# A nanobody against an alphaproteobacterial tail assembly chaperone

A helical surface that mixes oily side chains with charged ones poses a double problem: a binder must cover the hydrophobic patches without stranding the charges beside them. This tail assembly chaperone from Alphaproteobacteria presented such a surface to a 123-residue nanobody. Every structure and every effect on binding described here came from computation, not experiment.

Target sequence: MSSTKRIVLPPTHDVETVPFADGEEAWFWFSRCQLMRMDGARFVAGMVETPRPCDPDDVYRAVMDIYRQRLIGNPHLQVLGSYGEKLTPPDEYMREEQKDASLWRDALGRLAVALQKKGIVCKEEKRDE

Starting nanobody: QVQLVESGGGLVQAGGSLRLSCAASGRLYSLRTMAWFRQAPGKEREFVAAVTPIGNTNYADSVKGRFTISRDNAKNTVFLQMNSLKPEDTAVYYCAAAYTLSPNVGPEDVDYWGQGTQVTVSS

Modelled complex:
Amino acid sequence: MSSTKRIVLPPTHDVETVPFADGEEAWFWFSRCQLMRMDGARFVAGMVETPRPCDPDDVYRAVMDIYRQRLIGNPHLQVLGSYGEKLTPPDEYMREEQKDASLWRDALGRLAVALQKKGIVCKEEKRDE
Amino acid sequence: QVQLVESGGGLVQAGGSLRLSCAASGRLYSLRTMAWFRQAPGKEREFVAAVTPIGNTNYADSVKGRFTISRDNAKNTVFLQMNSLKPEDTAVYYCAAAYTLSPNVGPEDVDYWGQGTQVTVSS
């Protein structure tokens, strides 16, 4: 029996989900969810998140799909993991992080395309960050 | 300070089973693929098994079907269930936290190693 934290509302209307603005938002969401799972049941119990059109693992699977397609490589995966764990992107203005920032942008750009096809990330017209 | 601590090693007869455990901190366990490596006397450290943050696994050919890696995210613990043990499985077994999300882990991908636990399989 898993812990069921939030299911208290059987609405009579379909619940609208909100796609992520970009791949970075999706990746940080997965990262936060995973870090909360690693803390056991101590993830933020009162956390009210925007309803998303996927499970966190779907974001991870999309990363692995583009990796299997050879669109990203091992250095991309290392950067995604490292900065996901930190919950902050690499700083392109720090000399030692410039290569990481380039890999980060490349990986997340490719992730965004993959997730757009699945309706998980908004189409380009909503991505004005 | 945060470390990887292995347990569960020992002496067992061929055909027997052992279950290794590796306790890790949340920082070492979080978005890392966790792995087991082993090193027999006079040999290089070799990959045994890996498990990704979401549970995908990879195994060395020599242990497929006999060993099972798993992780318990709530306890920050990685396990290696070793069945049908053979004398050639005798080695020091090391828990590893890799700086990658991939289940394909080389030693160069590992940023934290445990101290190791001895497994001895007698014939």
């Amino acid at each position: 029996m898993s812990s069921t934290k939030r299911i208290v509302l059987p609405p009579t209307h379909d619940v609208e989900t909100v796609p992520f603005a970009d791949g970075e938002e999706a990746w940080f969401w997965f990262s936060r969810c995973q870090l909360m799972r690693m803390d056991g049941a101590r993830f933020v119990a009162g956390m009210v998140e925007t309803p998303r059109p996927c499970d966190p693992d779907d974001v991870y699977r999309a990363v692995m799909d583009i990796y299997r397609q050879r669109l990203i490589g091992n250095p991309h995966l290392q950067v995604l993991g490292s900065y996901g764990e930190k919950l902050t992107p690499p700083d392109e203005y720090m000399r030692e992080e410039q290569k990481d920032a380039s890999l980060w942008r490349d990986a997340l750009g490719r992730l965004a395309v993959a997730l757009q096809k699945k309706g998980i990330v908004c189409k380009e017209e909503k991505r004005d960050e | 300070q945060v470390q990887l601590v292995e347990s569960g090693g020992g002496l067992v007869q061929a055909g027997g089973s052992l279950r290794l455990s590796c306790a890790a901190s949340g920082r070492l366990y979080s978005l890392r693929t966790m792995a087991w490596f082993r090193q027999a006397p006079g040999k290089e450290r070799e990959f045994v098994a890996a498990v990704t943050p979401i549970g995908n696994t990879n195994y060395a050919d020599s242990v497929k079907g006999r060993f099972t890696i798993s992780r318990d995210n709530a306890k920050n613990t990685v396990f290696l269930q070793m069945n049908s043990l053979k004398p050639e499985d005798t080695a020091v077994y090391y828990c590893a936290a890799a700086y990658t999300l991939s289940p394909n882990v080389g030693p160069e991908d590992v940023d934290y190693w445990g101290q190791g636990t001895q497994v001895t399989v007698s014939s």

Residues are numbered sequentially along each chain, not by an antibody scheme. All swaps were in the nanobody, each variant building on the best design so far.

## The loops around target Tyr60

The first variant had alanine in place of Pro53 and isoleucine in place of Ser102; relative to the starting design, predicted binding deteriorated. In CDR2, Pro53 had rested on target Gln34 and Tyr60, its backbone hydrogen-bonding to Gln34, while Ser102 in CDR3 had touched target Tyr67. The variant could not be placed reliably, leaving the cause uncertain.

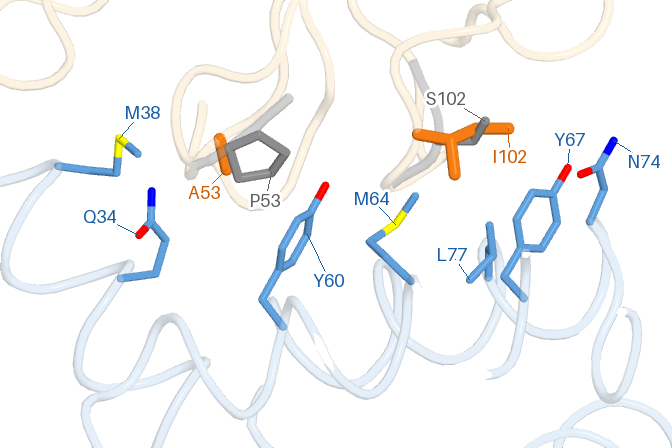
Isoleucine at 102 and alanine at 53 near target Gln34, Tyr60 and Tyr67, with old side chains gray, new ones orange and target residues blue. Only one of the repeated predictions is pictured each time, with dashes for its possible hydrogen bonds; the description keeps to bonds found in a majority of the models.

Leucine in place of Pro53 with phenylalanine in place of Leu101 was predicted to be a probable impairment. Leu101 in CDR3 had lain against target Trp27, Tyr60 and Gly81. No dependable pose emerged to show which swap was responsible.

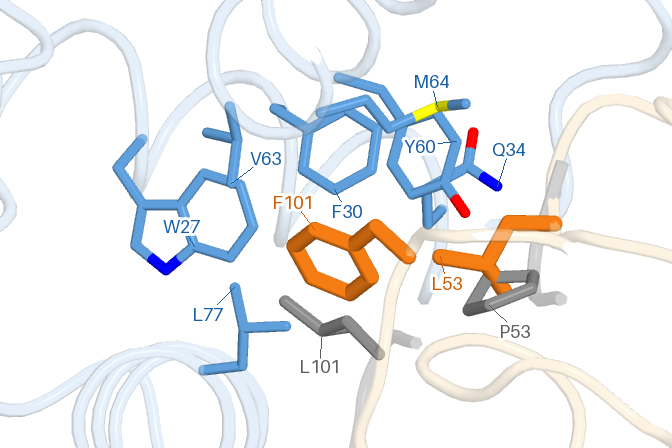
Phenylalanine at 101 and leucine at 53 near target Trp27, Gln34 and Tyr60.

With asparagine in place of Pro53 and leucine in place of Ile54, the binder was predicted to underperform the best design so far by a wide margin. Ile54 had covered target Phe30, Asp57 and Tyr60. The new pose was uncertain, but proline and isoleucine both restrict the backbone, so losing them may have loosened CDR2.

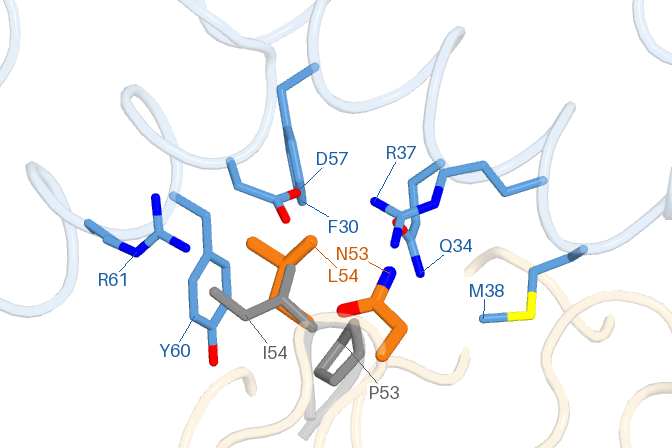
Leucine at 54 and asparagine at 53, laid onto the earlier pose, near target Phe30, Gln34 and Tyr60.

## The span from target Tyr67 to Glu85

Tyrosines in place of Arg27 and Ser102 were examined next, and modelled binding was greatly diminished. Arg27 in CDR1 had only grazed target Glu85. No trustworthy complex formed, though a large ring may have been hard to fit where serine met target Tyr67.

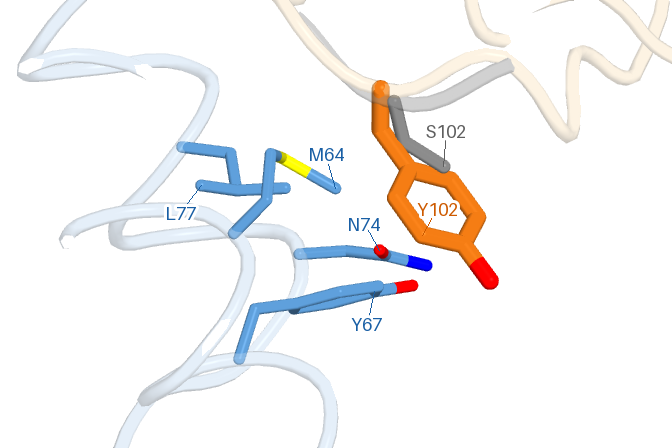
Tyrosine at 102, laid onto the earlier pose, near target Met64, Tyr67 and Asn74.

Another variant had arginines in place of Ser30 and Tyr99, and lysine in place of Pro53; predicted binding deteriorated sharply. Ser30 in CDR1 had touched target Leu35, and Tyr99 in CDR3 had brushed target Gln78. The pose was unresolved, and long, positively charged side chains may have suited these neutral contacts poorly.

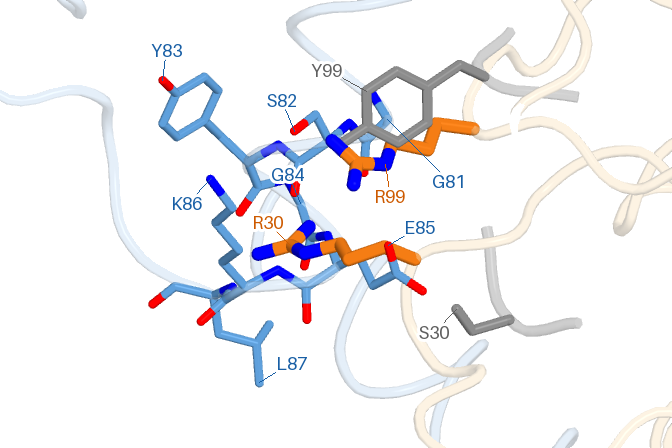
Arginines at 30 and 99, laid onto the earlier pose, near target Gly81, Ser82 and Glu85.

Tyrosine in place of Leu31 with methionine in place of Leu101 was computed to be a probable, and large, impairment. Leu31 in CDR1 had nestled among target Phe30, Ser31, Gln34, Gly84 and Glu85. Tyrosine may have overfilled that space, although no reliable pose was available to show it.

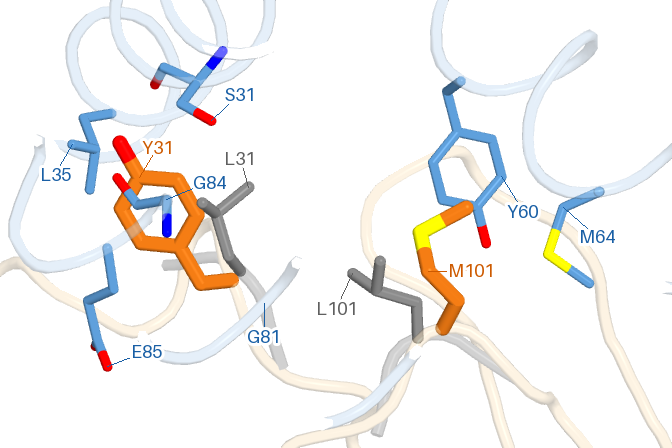
Tyrosine at 31 and methionine at 101, laid onto the earlier pose, near target Ser31, Tyr60 and Gly84.

With serine in place of Thr100, phenylalanine in place of Leu101 and aspartate in place of Pro103, the binder was predicted to outperform the best design so far. Ser100 settled against target Leu77, which threonine had only skimmed. Phe101 kept the contacts with target Trp27 and Tyr60, including a backbone hydrogen bond to the latter, and reached Val63, Met64, Leu77 and Leu80. Asp103 formed a salt bridge with target Arg68, where proline had merely grazed Met64.

Broader hydrophobic cover and the new charge pair plausibly outweighed the loss of a salt bridge between binder Arg32 and target Glu85. In hindsight, Leu53 looked the likelier problem in the earlier Phe101 variant. All three swaps were carried forward.

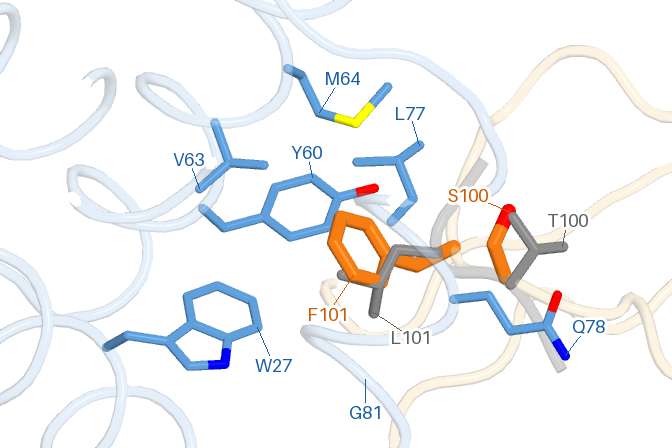
Phenylalanine at 101 and serine at 100 near target Tyr60, Val63, Met64 and Leu77.

Asparagine in place of Leu31 was examined with glutamate in place of Asp103, and predicted binding was greatly diminished. No firm pose remained. Asparagine may have been too polar for leucine's seat by target Phe30, Gln34 and Gly81, or the longer acid may have paired less well with target Arg68.

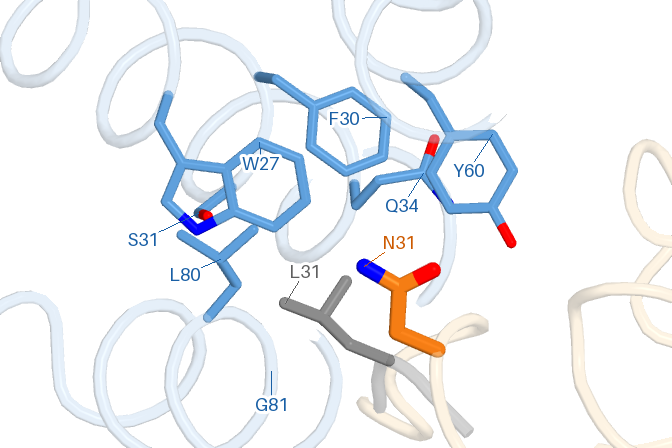
Asparagine at 31 near target Phe30, Gln34 and Gly81.

## The rim of the interface

The next variant had proline in place of Arg27 and tyrosine in place of Ser30; modelled binding deteriorated steeply. Arg27 had by then formed a salt bridge with target Asp39, whereas proline made no lasting contact. Tyr30 lay on target Leu35, Met38 and Glu85 but lacked serine's hydrogen bond to Glu85. The added packing apparently did not offset these losses, and proline may also have distorted CDR1.

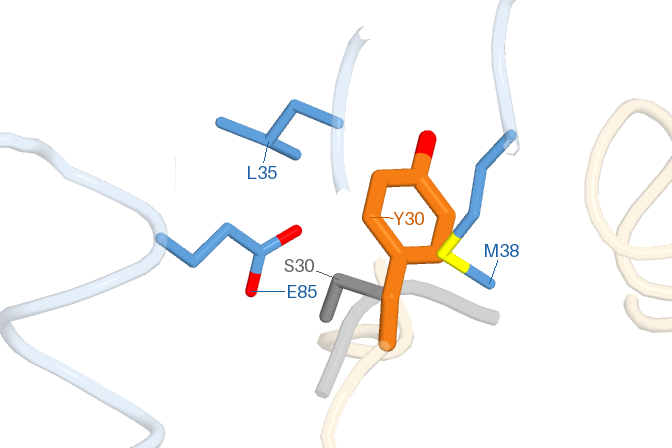
Tyrosine at 30 near target Leu35, Met38 and Glu85.

Alanine in place of Ser30, tyrosine in place of Leu31 and leucine in place of Ile54 together gave a probable, severe impairment in the predictions. Alanine lacked the hydroxyl that could bond to target Glu85, and the other swaps had both appeared in earlier poor variants. The uncertain pose prevented any division of blame.

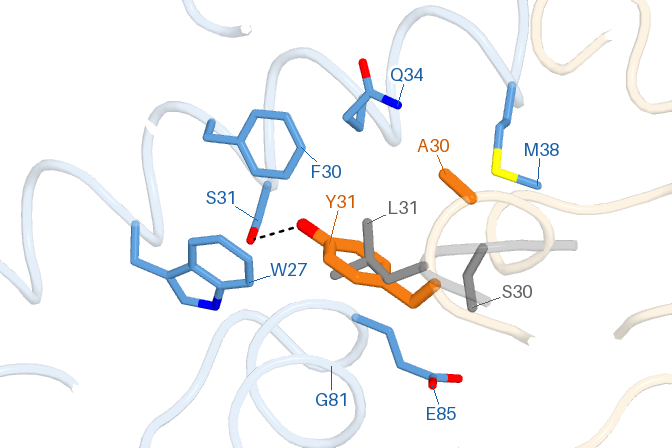
Tyrosine at 31 and alanine at 30 near target Phe30, Gln34 and Glu85.

With glycine in place of Asn56 and aspartate in place of Ser100, the binder was expected to underperform the best design so far. Position 56 in CDR2 had no persistent contact either way, while Asp100 kept target Leu77 and added Gln78. These contacts did not explain the decline, though a charge beside leucine may have been costly.

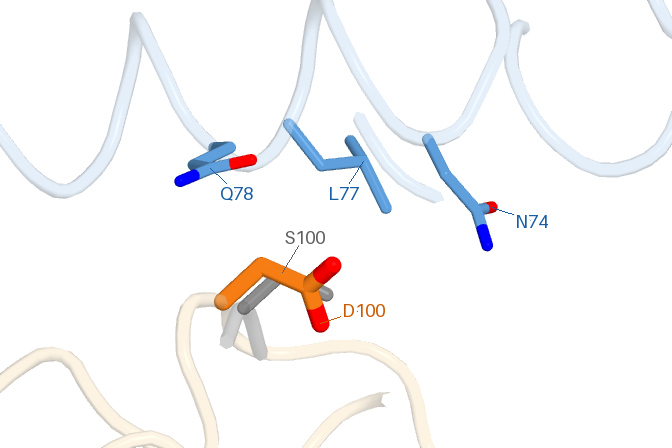
Aspartate at 100 near target Asn74, Leu77 and Gln78.

Isoleucine in place of Ser30 was examined with asparagine in place of Asp111, and predicted binding was enhanced. Ile30 gave up serine's hydrogen bond but lay across target Leu35, Met38 and Glu85, with a backbone hydrogen bond to Gln34. Binder Arg32 regained its salt bridge to target Glu85. Position 111 in CDR3 made no stable contact before or after, so better seating of CDR1 was the likelier explanation. Both swaps were kept.

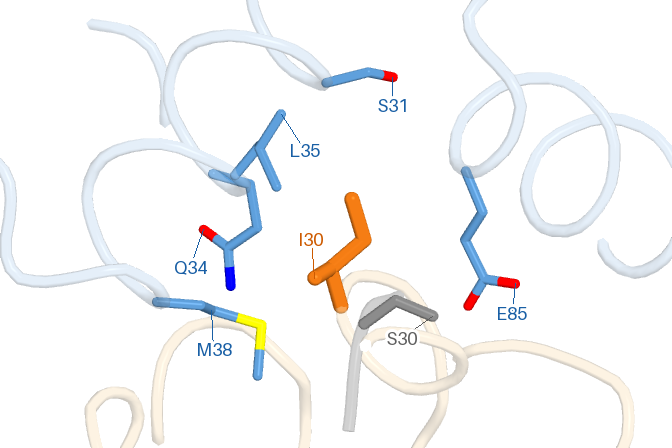
Isoleucine at 30 near target Gln34, Leu35 and Met38.

A further variant had phenylalanine in place of Tyr29 and glutamate in place of Thr52; predicted binding improved. Tyr29 in CDR1 had hardly reached target Glu85, whereas Phe29 rested on Met38, a good partner for a nonpolar ring. Glu52 in CDR2 turned a glancing contact with target Tyr60 into packing and a hydrogen bond. Either could have helped, despite the loss of backbone hydrogen bonds from binder Leu31 and Pro53. Both were retained.

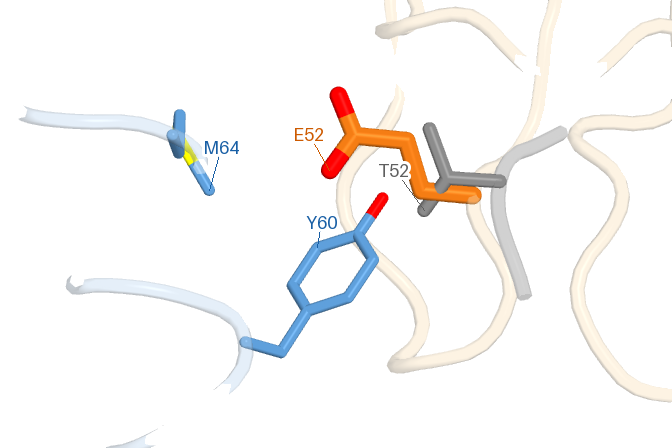
Glutamate at 52 near target Tyr60 and Met64.

## The hydrophobic core

Threonine in place of Arg27 with isoleucine in place of Leu31 was modelled as a probable impairment. Arg27 had now been hydrogen-bonding to the backbone of target Glu85, a residue threonine scarcely reached. Ile31 gained target Trp27 but lost Phe30 and Gln34, suggesting that shape mattered as well as hydrophobicity.

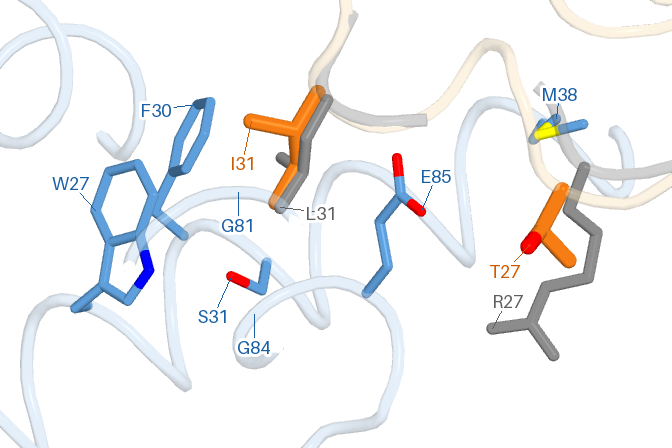
Isoleucine at 31 and threonine at 27 near target Trp27, Phe30 and Glu85.

With glutamines in place of Arg27 and Leu31, the binder was predicted to underperform the best design so far. Gln27 also missed the bond to target Glu85. Gln31 hydrogen-bonded to target Ser31 but left Gln34, Gly81 and Gly84, probably a poor exchange for leucine's close fit.

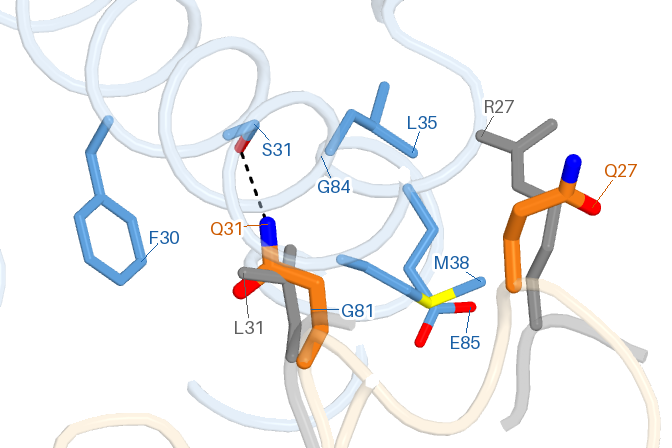
Glutamines at 27 and 31 near target Phe30, Ser31 and Glu85.

Asparagine in place of Ile54 was examined with aspartate in place of Phe101, and computed binding was greatly diminished. Asn54 kept only target Tyr60, losing Phe30, Asp57 and Arg61. Asp101 paired with target Arg68 but abandoned Tyr60, Val63, Met64, Tyr67 and Leu77. New salt bridges, including one from binder Glu52 to Arg68, apparently could not replace the hydrophobic packing.

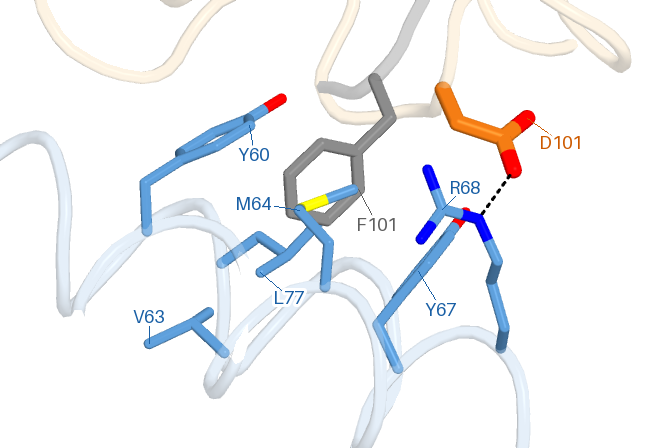
Aspartate at 101 near target Tyr60, Met64 and Arg68.

## What the target wants

The best design overall combined Phe29, Ile30, Glu52, Ser100, Phe101, Asp103 and Asn111. Its interface was modelled with confidence, and it was predicted to bind far better than the starting nanobody.

Final nanobody: QVQLVESGGGLVQAGGSLRLSCAASGRLFILRTMAWFRQAPGKEREFVAAVEPIGNTNYADSVKGRFTISRDNAKNTVFLQMNSLKPEDTAVYYCAAAYSFSDNVGPEDVNYWGQGTQVTVSS

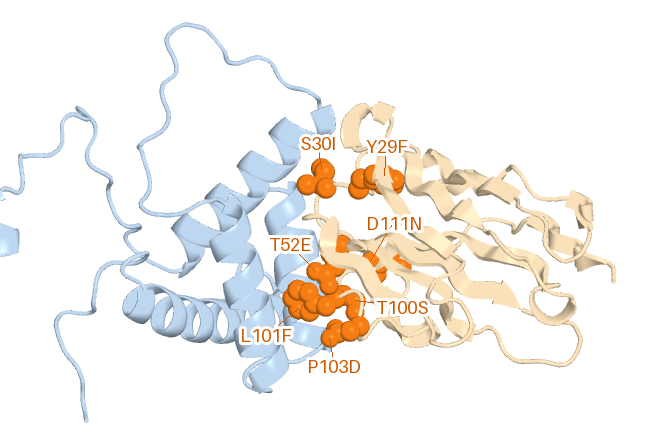
The final complex, with the target pale blue, the binder pale orange and side chains that differ from the start as orange spheres.

The predictions favored a hydrophobic core: an aromatic ring at binder position 101 over target Tyr60, Val63, Met64 and Leu77, leucine at 31 and isoleucine at 54 against target Phe30, and nonpolar side chains at 29 and 30 on target Met38. Around it they favored matched polar partners, with Asp103 for target Arg68, Glu52 for target Tyr60, and Arg27 and Arg32 for target Glu85.

They disfavored variants that put polar side chains into the core, enlarged Ser102, or replaced Arg27, Leu31 or Pro53. Because swaps always came in groups, these preferences were inferred from combinations and not established for any single position.